# Side-chain substitutions in a minibinder against mammalian ependymin-related protein 1

The target was mammalian ependymin-related protein 1, from Pteriomorphia.

Target sequence: MALKKILINARVVQLDYVENRVNRFMFNYDAVNKREAIFEELSEFTPGRRFYEYLVLANEGVEYKVDLRTRNCTKAPARPWRDIEIPPNATFVDEYTMGGPGENIVLQQWSDASPLRHNARRYISFTLNNCYLSSEDILLGGANVTDSISNRFYNLVEGIPNPNVFVVPPSCQQTKYHQTEPFTLWP

Starting binder sequence: SRTKKIVDMLKKMNKKELIEYVEENINVSKFLIYRLKKGGKKEMKIVIKQIKQILEYRERKAQ

The two are predicted to dock like this:
């Protein structure tokens, strides 16, 4: 058994309260090679023509953002790698069941500060025994709530169904850094 | 309290005793168990504090 989740694939539904937006992602996470591949699903709640992939290659120190309609690729430094785990210094918050009689599962909720979101208060929940990630909520501390995100994880499986999701697209092969800060879409 | 007695007992255990007792007697996340297995004294103190919080919560709910 590992201290943290190693390989997962899931569907994520994200509420972005600041942008008044609901995003849906296919989420692929590989802690062995420190890679994430996150694909936006086309959604009626995603205004305009946004349709991006985010590819994080933490061991190479880079992150790519690919417009899935045009294939235009931009490059940024990778954000610090995050493990999917009960945070080491987390405070226990709550324990409850989800579902109902005869079809429920016990969850635990933990809190810590999110370094990727200006030390905003983070609440993260896992199934009790096998620690499958269920939810993640980030709230800015104090009175400023300009960066509040709610993530829900569904259809979680261990393993990566399509490992080709981590292959750098051709349009990214010669791309120079577009910016000096990491992309901030994903907590 | 029962929680205080249990926590005081846990603080006296060595690593092997602590892991064995928690696995057998306290229903906690596998992450906490493996953190006990891989960590040193500092990690043991943090995990015991987290177990205390869980036990205090469960004790309150039982009342």
């Amino acid at each position: 058994m590992a201290l943290k989740k190693i390989l997962i694939n899931a569907r994520v539904v994200q509420l972005d309260y600041v942008e008044n937006r609901v995003n849906r992602f296919m989420f692929n996470y590989d802690a062995v090679n420190k890679r994430e591949a996150i694909f936006e699903e086309l959604s009626e709640f995603t205004p305009g023509r946004r349709f991006y992939e985010y590819l994080v290659l933490a061991n190479e120190g880079v992150e790519y953002k690919v417009d899935l309609r045009t294939r235009n690729c931009t490059k940024a430094p990778a954000r610090p790698w995050r493990d999917i785990e009960i945070p080491p210094n987390a405070t226990f918050v709550d324990e409850y069941t989800m579902g109902g009689p005869g079809e429920n599962i016990v969850l635990q909720q933990w809190s810590d500060a999110s370094p990727l979101r200006h030390n905003a208060r983070r609440y993260i929940s896992f199934t009790l025994n096998n620690c499958y990630l269920s939810s993640e909520d980030i709230l800015l501390g104090g009175a400023n709530v300009t960066d509040s995100i709610s993530n829900r994880f569904y259809n979680l499986v261990e393993g990566i169904p399509n490992p080709n999701v981590f292959v750098v697209p051709p349009s990214c092969q010669q791309t120079k850094y577009h910016q000096t800060e990491p992309f901030t879409l994903w907590p | 309290s029962r929680t205080k007695k249990i926590v005081d007992m846990l603080k006296k255990m060595n690593k092997k005793e602590l892991i064995e007792y928690v696995e057998e007697n306290i229903n906690v996340s596998k992450f906490l168990i493996y953190r006990l297995k891989k960590g040193g004294k500092k990690e043991m103190k943090i995990v015991i504090k987290q177990i205390k919080q869980i036990l205090e919560y469960r004790e309150r709910k039982a009342q």

All structures and binding effects described here were predicted by computer rather than measured.

Round 1. The R58→E variant, altered in binder helix 4, was predicted to bind far less tightly than the starting design, the first baseline. R58 had formed a salt bridge with target E95, and the variant could not be placed reliably on the target. Reversing the charge probably turned an attraction into a repulsion.

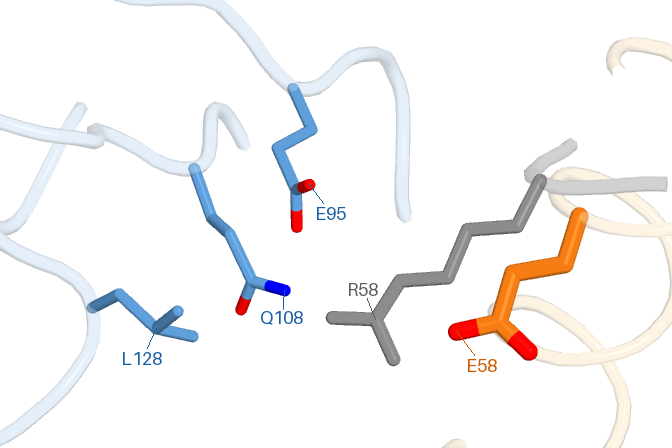
R58→E near target E95, Q108 and L128, with the old side chain gray, the new one orange and target residues blue. The close-ups each come from a single predicted structure, whose polar contacts are dashed; the description keeps to bonds found in a majority of the models.

Round 2. With V28→F, S29→W and F31→I, the modelled binder seemed to bind much less strongly than the baseline. Its loop residues V28 and S29 had only grazed the target, whereas F31, in helix 3, had nestled among target L3, K4, K5, E85, I86, F126 and C131. No dependable pose emerged, so crowding in the loop and loss of the ring both remained possible causes.

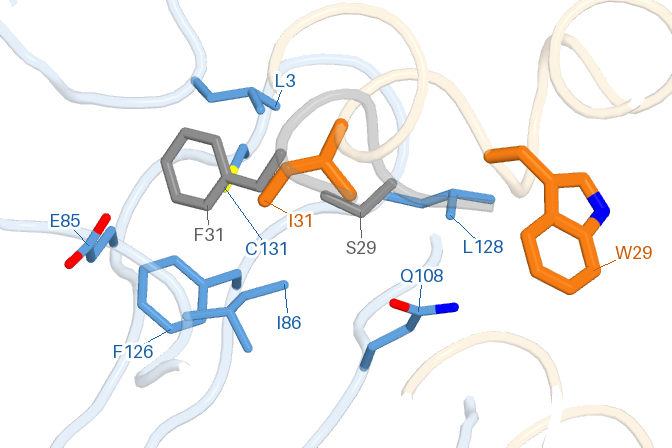
F31→I and S29→W, with target L3, I86, F126, L128 and C131.

Round 3. In silico, F31→L alone lowered affinity sharply. Leucine still met target E85, I86 and C131, but no longer L3, K4, K5 or F126. Elsewhere, binder L32 left target W110, and binder Q50 lost its hydrogen bond to the target A90 backbone. Hydrophobicity alone was apparently not enough at position 31, where a flat ring may fit better than a branched chain.

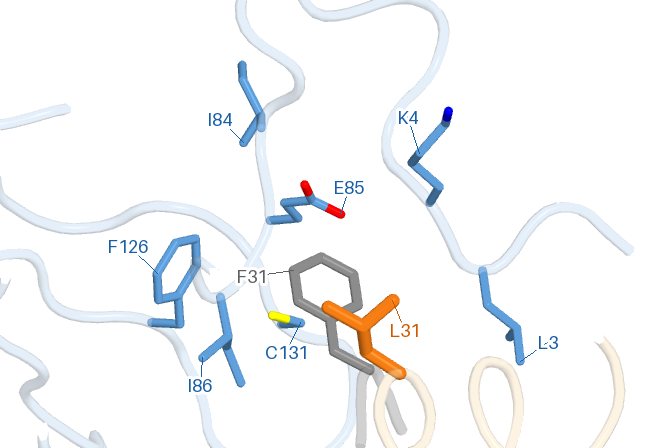
F31→L among target L3, K4, E85, I86, F126 and C131.

Round 4. The variant carrying F31→E, Y34→V and R35→E was expected to bind far less tightly than the baseline. In helix 3, E31 found a salt bridge with target K5, but V34 lost the tyrosine's packing against target M1 and L3. E35 gave up the arginine's salt bridge with target E85 and its hydrogen bond to the I86 backbone. The new charge pair apparently could not offset these losses.

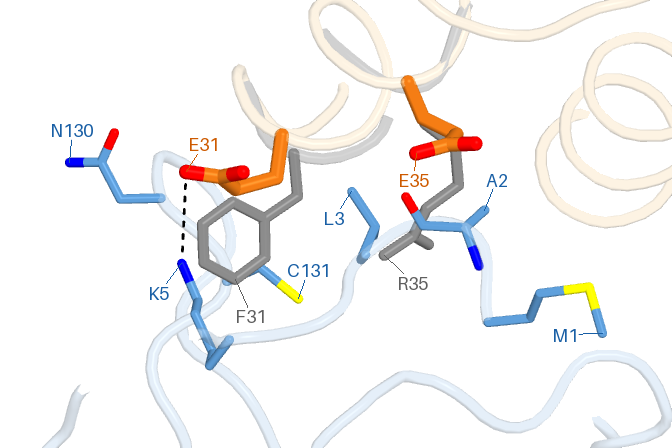
F31→E and R35→E near target M1, L3 and K5, with the old binder laid onto the new pose.

Round 5. Combining K30→Q, F31→E and Q50→N appeared to weaken binding in the model. This time binder E31 lay close to target E85, bringing like charges together. Q30 stayed against target N129 but lacked the lysine's hydrogen bond to N130. In helix 4, the shorter N50 kept contact with target W110 but lost the glutamine's bonds to the P88 and A90 backbone. Any of these could have contributed.

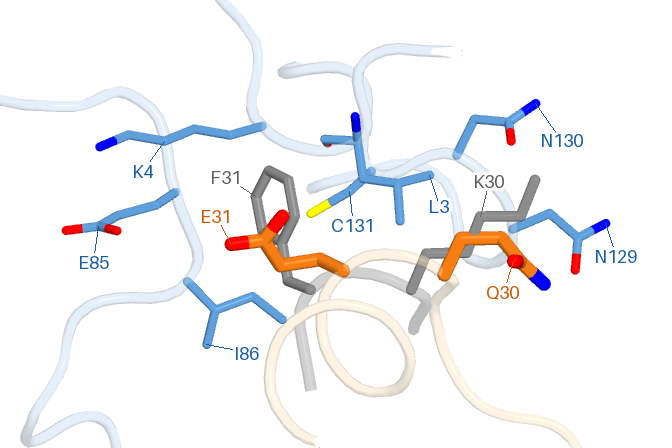
F31→E and K30→Q beside target E85, I86, N129 and N130.

Round 6. Together, N27→W, Y34→T and Q50→I greatly lowered computed affinity. Binder N27 had only brushed target L128 and N129, while Y34 had rested on target M1 and L3. Isoleucine has no amide with which to repeat Q50's hydrogen bonds, a plausible cost, but the new pose was too uncertain to explain the result.

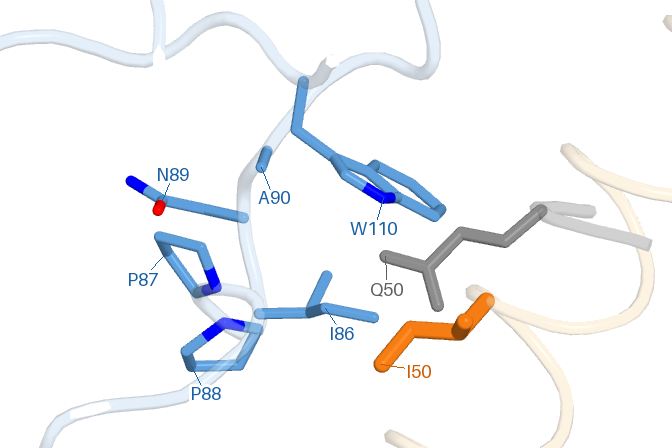
Q50→I beside target P88, A90 and W110.

Round 7. The S29→V, I54→Y and Y57→W variant was predicted to bind less tightly than the baseline. V29 added packing against target I86, W110 and L128, and its backbone bonded to Q108. In helix 4, however, Y54 kept target F92 but lost W110, and W57 lacked the tyrosine's hydrogen bonds to target D94 and the E95 backbone. Binder R35 also lost its salt bridge. These losses may have masked a useful loop change.

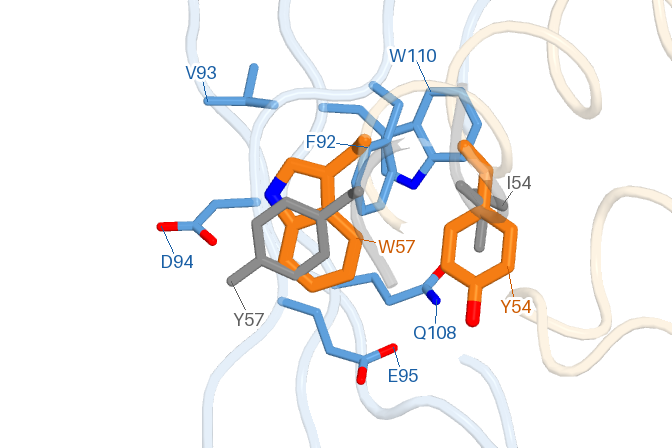
Y57→W and I54→Y, with target F92, D94, E95 and W110.

Round 8. In the model, the R35→Y variant seemed to bind less strongly than the baseline. Tyrosine leaned on target M1 and L3, abandoning the arginine's salt bridge with E85 and hydrogen bond to the I86 backbone. Aromatic packing was apparently a poor exchange for a positive charge beside an acidic target residue.

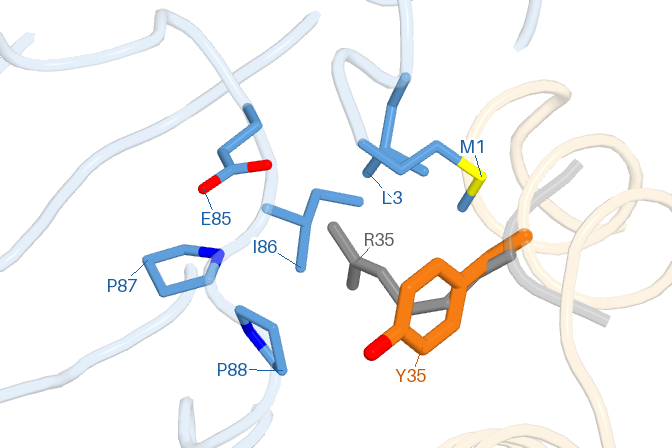
R35→Y with target M1, L3, E85 and I86.

Round 9. In silico, S29→P raised affinity for the target. Where serine had made only glancing contact, proline settled against target I86, Q108 and L128. Its ring offers nonpolar surface and restricts the backbone, so it may have both filled the space and steadied the loop. Binder L32 lost contact with target W110, and Q50 its bond to target A90, yet this variant became the baseline.

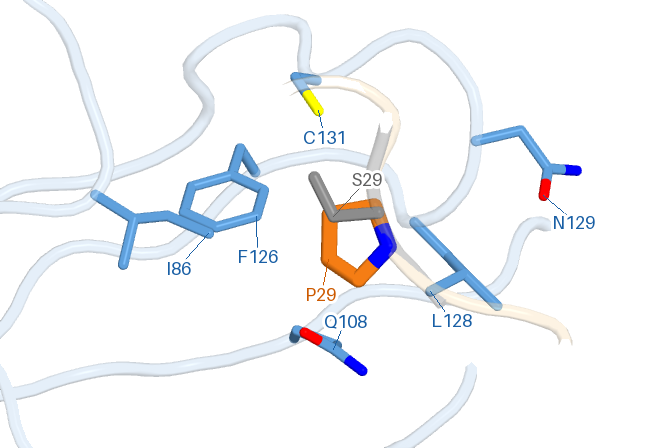
S29→P beside target I86, Q108 and L128.

Round 10. The variant with K38→I, Q50→M and Q53→L was expected to bind less tightly than the new baseline. Binder position 38 touched target L3 either way. M50 lay against target P88 and W110, and L53 against F92, but neither could reproduce the glutamines' hydrogen bonds to the target backbone at P87, P88 and F92. This suggested that the exposed backbone there preferred polar partners.

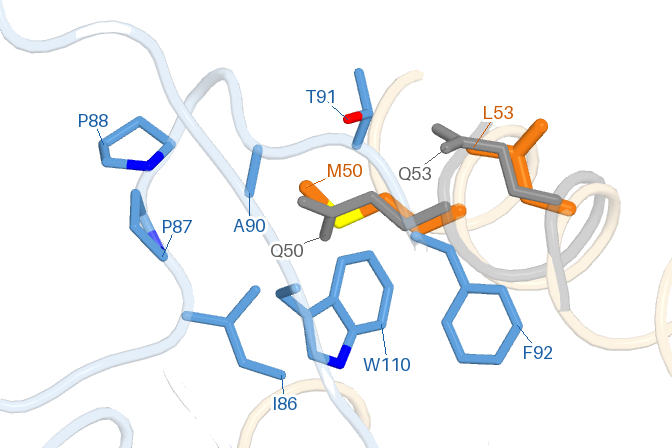
Q50→M and Q53→L, with target P87, P88, F92 and W110.

Round 11. The modelled K30→N variant seemed to bind about as strongly as the baseline. Asparagine preserved the main-chain hydrogen bond with target N129 and the bond to N130, and both it and binder N27 gained bonds to N129. Such additions may bring little because polar groups must give up water to form them. K30 was retained.

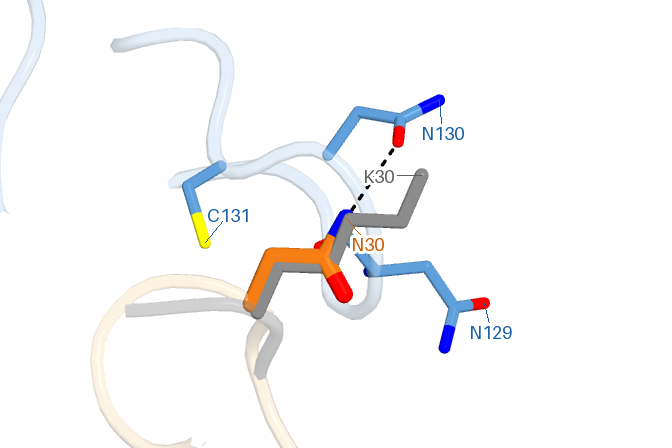
K30→N beside target N129, N130 and C131.

Round 12. Introducing N27→G, V28→L and F31→M lowered computed affinity steeply. Binder positions 27 and 28 remained at the fringe of the interface. Methionine kept much of the phenylalanine's packing but missed target L3 and K4, while binder P29 slipped away from target Q108 and L128. Extra flexibility from glycine or methionine could have been responsible.

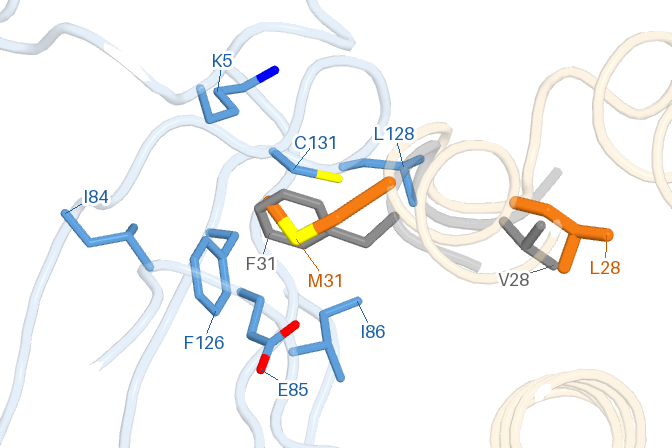
F31→M and V28→L, with target K5, I86, F126 and L128.

Round 13. The P29→T variant was predicted to bind far less tightly than the baseline. Threonine touched target L128 and hydrogen-bonded to its backbone, but lost the proline's packing against I86 and Q108. Binder F31 also parted from target K5. The new bond apparently counted for less than proline's shape and rigidity.

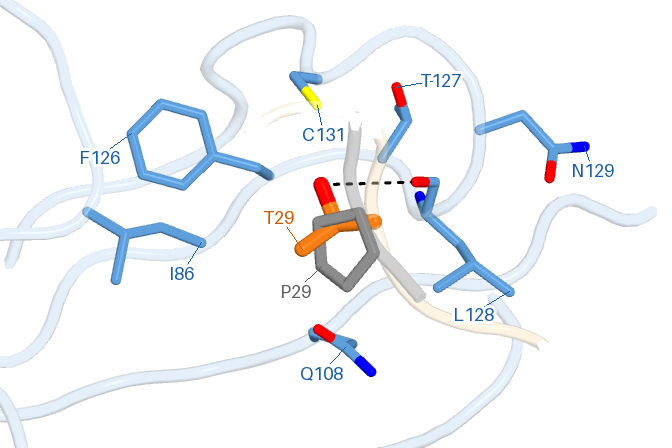
P29→T near target I86, Q108 and L128.

Round 14. With I54→A, modelled binding appeared much weaker than that of the baseline. Isoleucine had spanned the target's aromatic F92 and W110, whereas alanine reached only F92. Binder F31, on another helix, also lost target L3 and K5, suggesting that the bulk of I54 helped seat the wider interface.

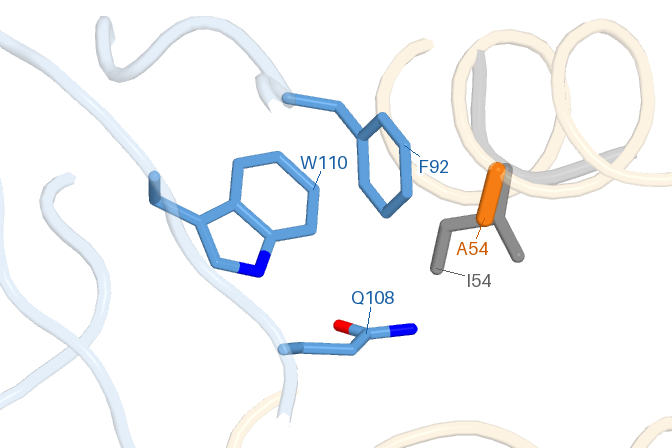
I54→A with target F92, Q108 and W110.

Round 15. In silico, the binder substitutions K5→E, F31→H and Y57→H raised affinity. Position 5, in helix 1, had no lasting target contact before or after. H31 retained target L3, E85, I86 and C131, lost K4, K5 and F126, and added a hydrogen bond to the I86 backbone. H57 still lay against target F92 and D94 and bonded to the E95 backbone, though no longer to D94. Elsewhere, binder N27 bonded to target N129, and L32 and Q50 regained target W110 and A90, respectively. Histidine's compact, polar ring may have suited both sites, but no substitution could be credited alone. All three entered the baseline.

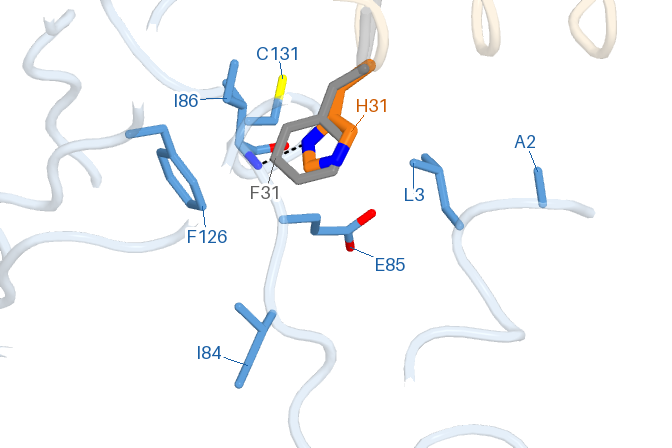
F31→H among target L3, E85, I86, F126 and C131.

Round 16. The Q50→A variant was expected to bind far less tightly than this baseline. Alanine still touched target W110 but could not hydrogen-bond to the P88 and A90 backbone. Binder R35 also lost its links to target E85 and I86, although it gained one to P88. As a lone substitution, this gave the clearest sign that glutamine's long, polar side chain mattered.

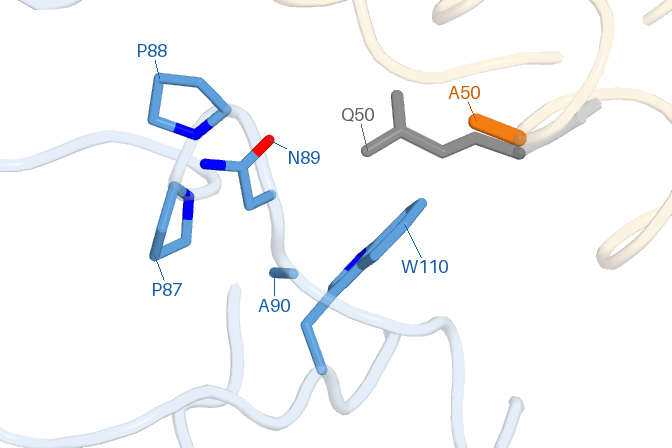
Q50→A beside target P88, A90 and W110.

Round 17. The modelled variant with P29→S, H31→Y and H57→Y seemed to bind much less strongly than the baseline. S29 again only skimmed the target, and Y31 kept the histidine's packing without its bond to the target I86 backbone. Y57 recovered the hydrogen bond to target D94, apparently too little to compensate. The loss of proline prevented a separate verdict on either tyrosine.

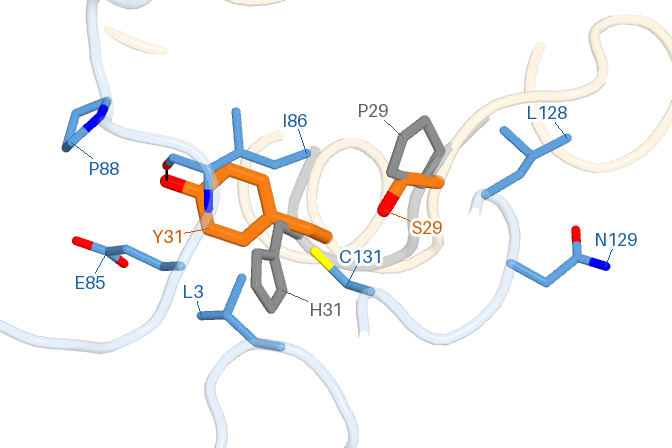
H31→Y and P29→S, with target L3, E85, I86 and L128.

The best design was the round 15 variant, carrying K5→E, S29→P, F31→H and Y57→H. It was predicted to bind far better than the starting design, with a confidently modelled interface.

Final binder sequence: SRTKEIVDMLKKMNKKELIEYVEENINVPKHLIYRLKKGGKKEMKIVIKQIKQILEHRERKAQ

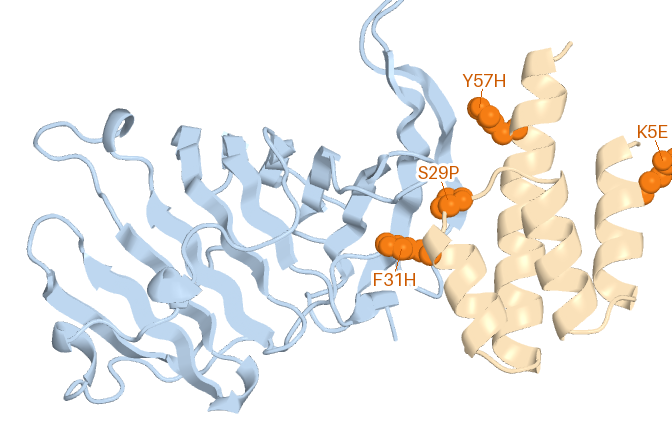
The final complex, with the target pale blue, the binder pale orange and side chains that differ from the start as orange spheres.

In the binder's loop and helix 3, the predictions favored proline at 29, against target I86, Q108 and L128, and arginine at 35, paired with target E85. At 31 they favored a compact, flat ring among target L3, E85, I86 and C131: phenylalanine, or histidine as introduced alongside E5 and H57. Position 30 accepted lysine or asparagine.

In helix 4, they favored glutamine at 50, and less certainly at 53, to bond with the target backbone, and isoleucine at 54 to span target F92 and W110. Position 57 suited a ring that bonded to the target E95 backbone, either histidine or tyrosine, and 58 an arginine to meet that residue's charge.

The predictions argued against an acid at binder position 58, leucine at 31, threonine at 29, tyrosine at 35 and alanine at 50 or 54. Acids at 31 or 35 and larger nonpolar replacements for the glutamines also fared poorly, though only tested in combinations. New contacts seldom improved predicted binding when they came at the expense of these anchors.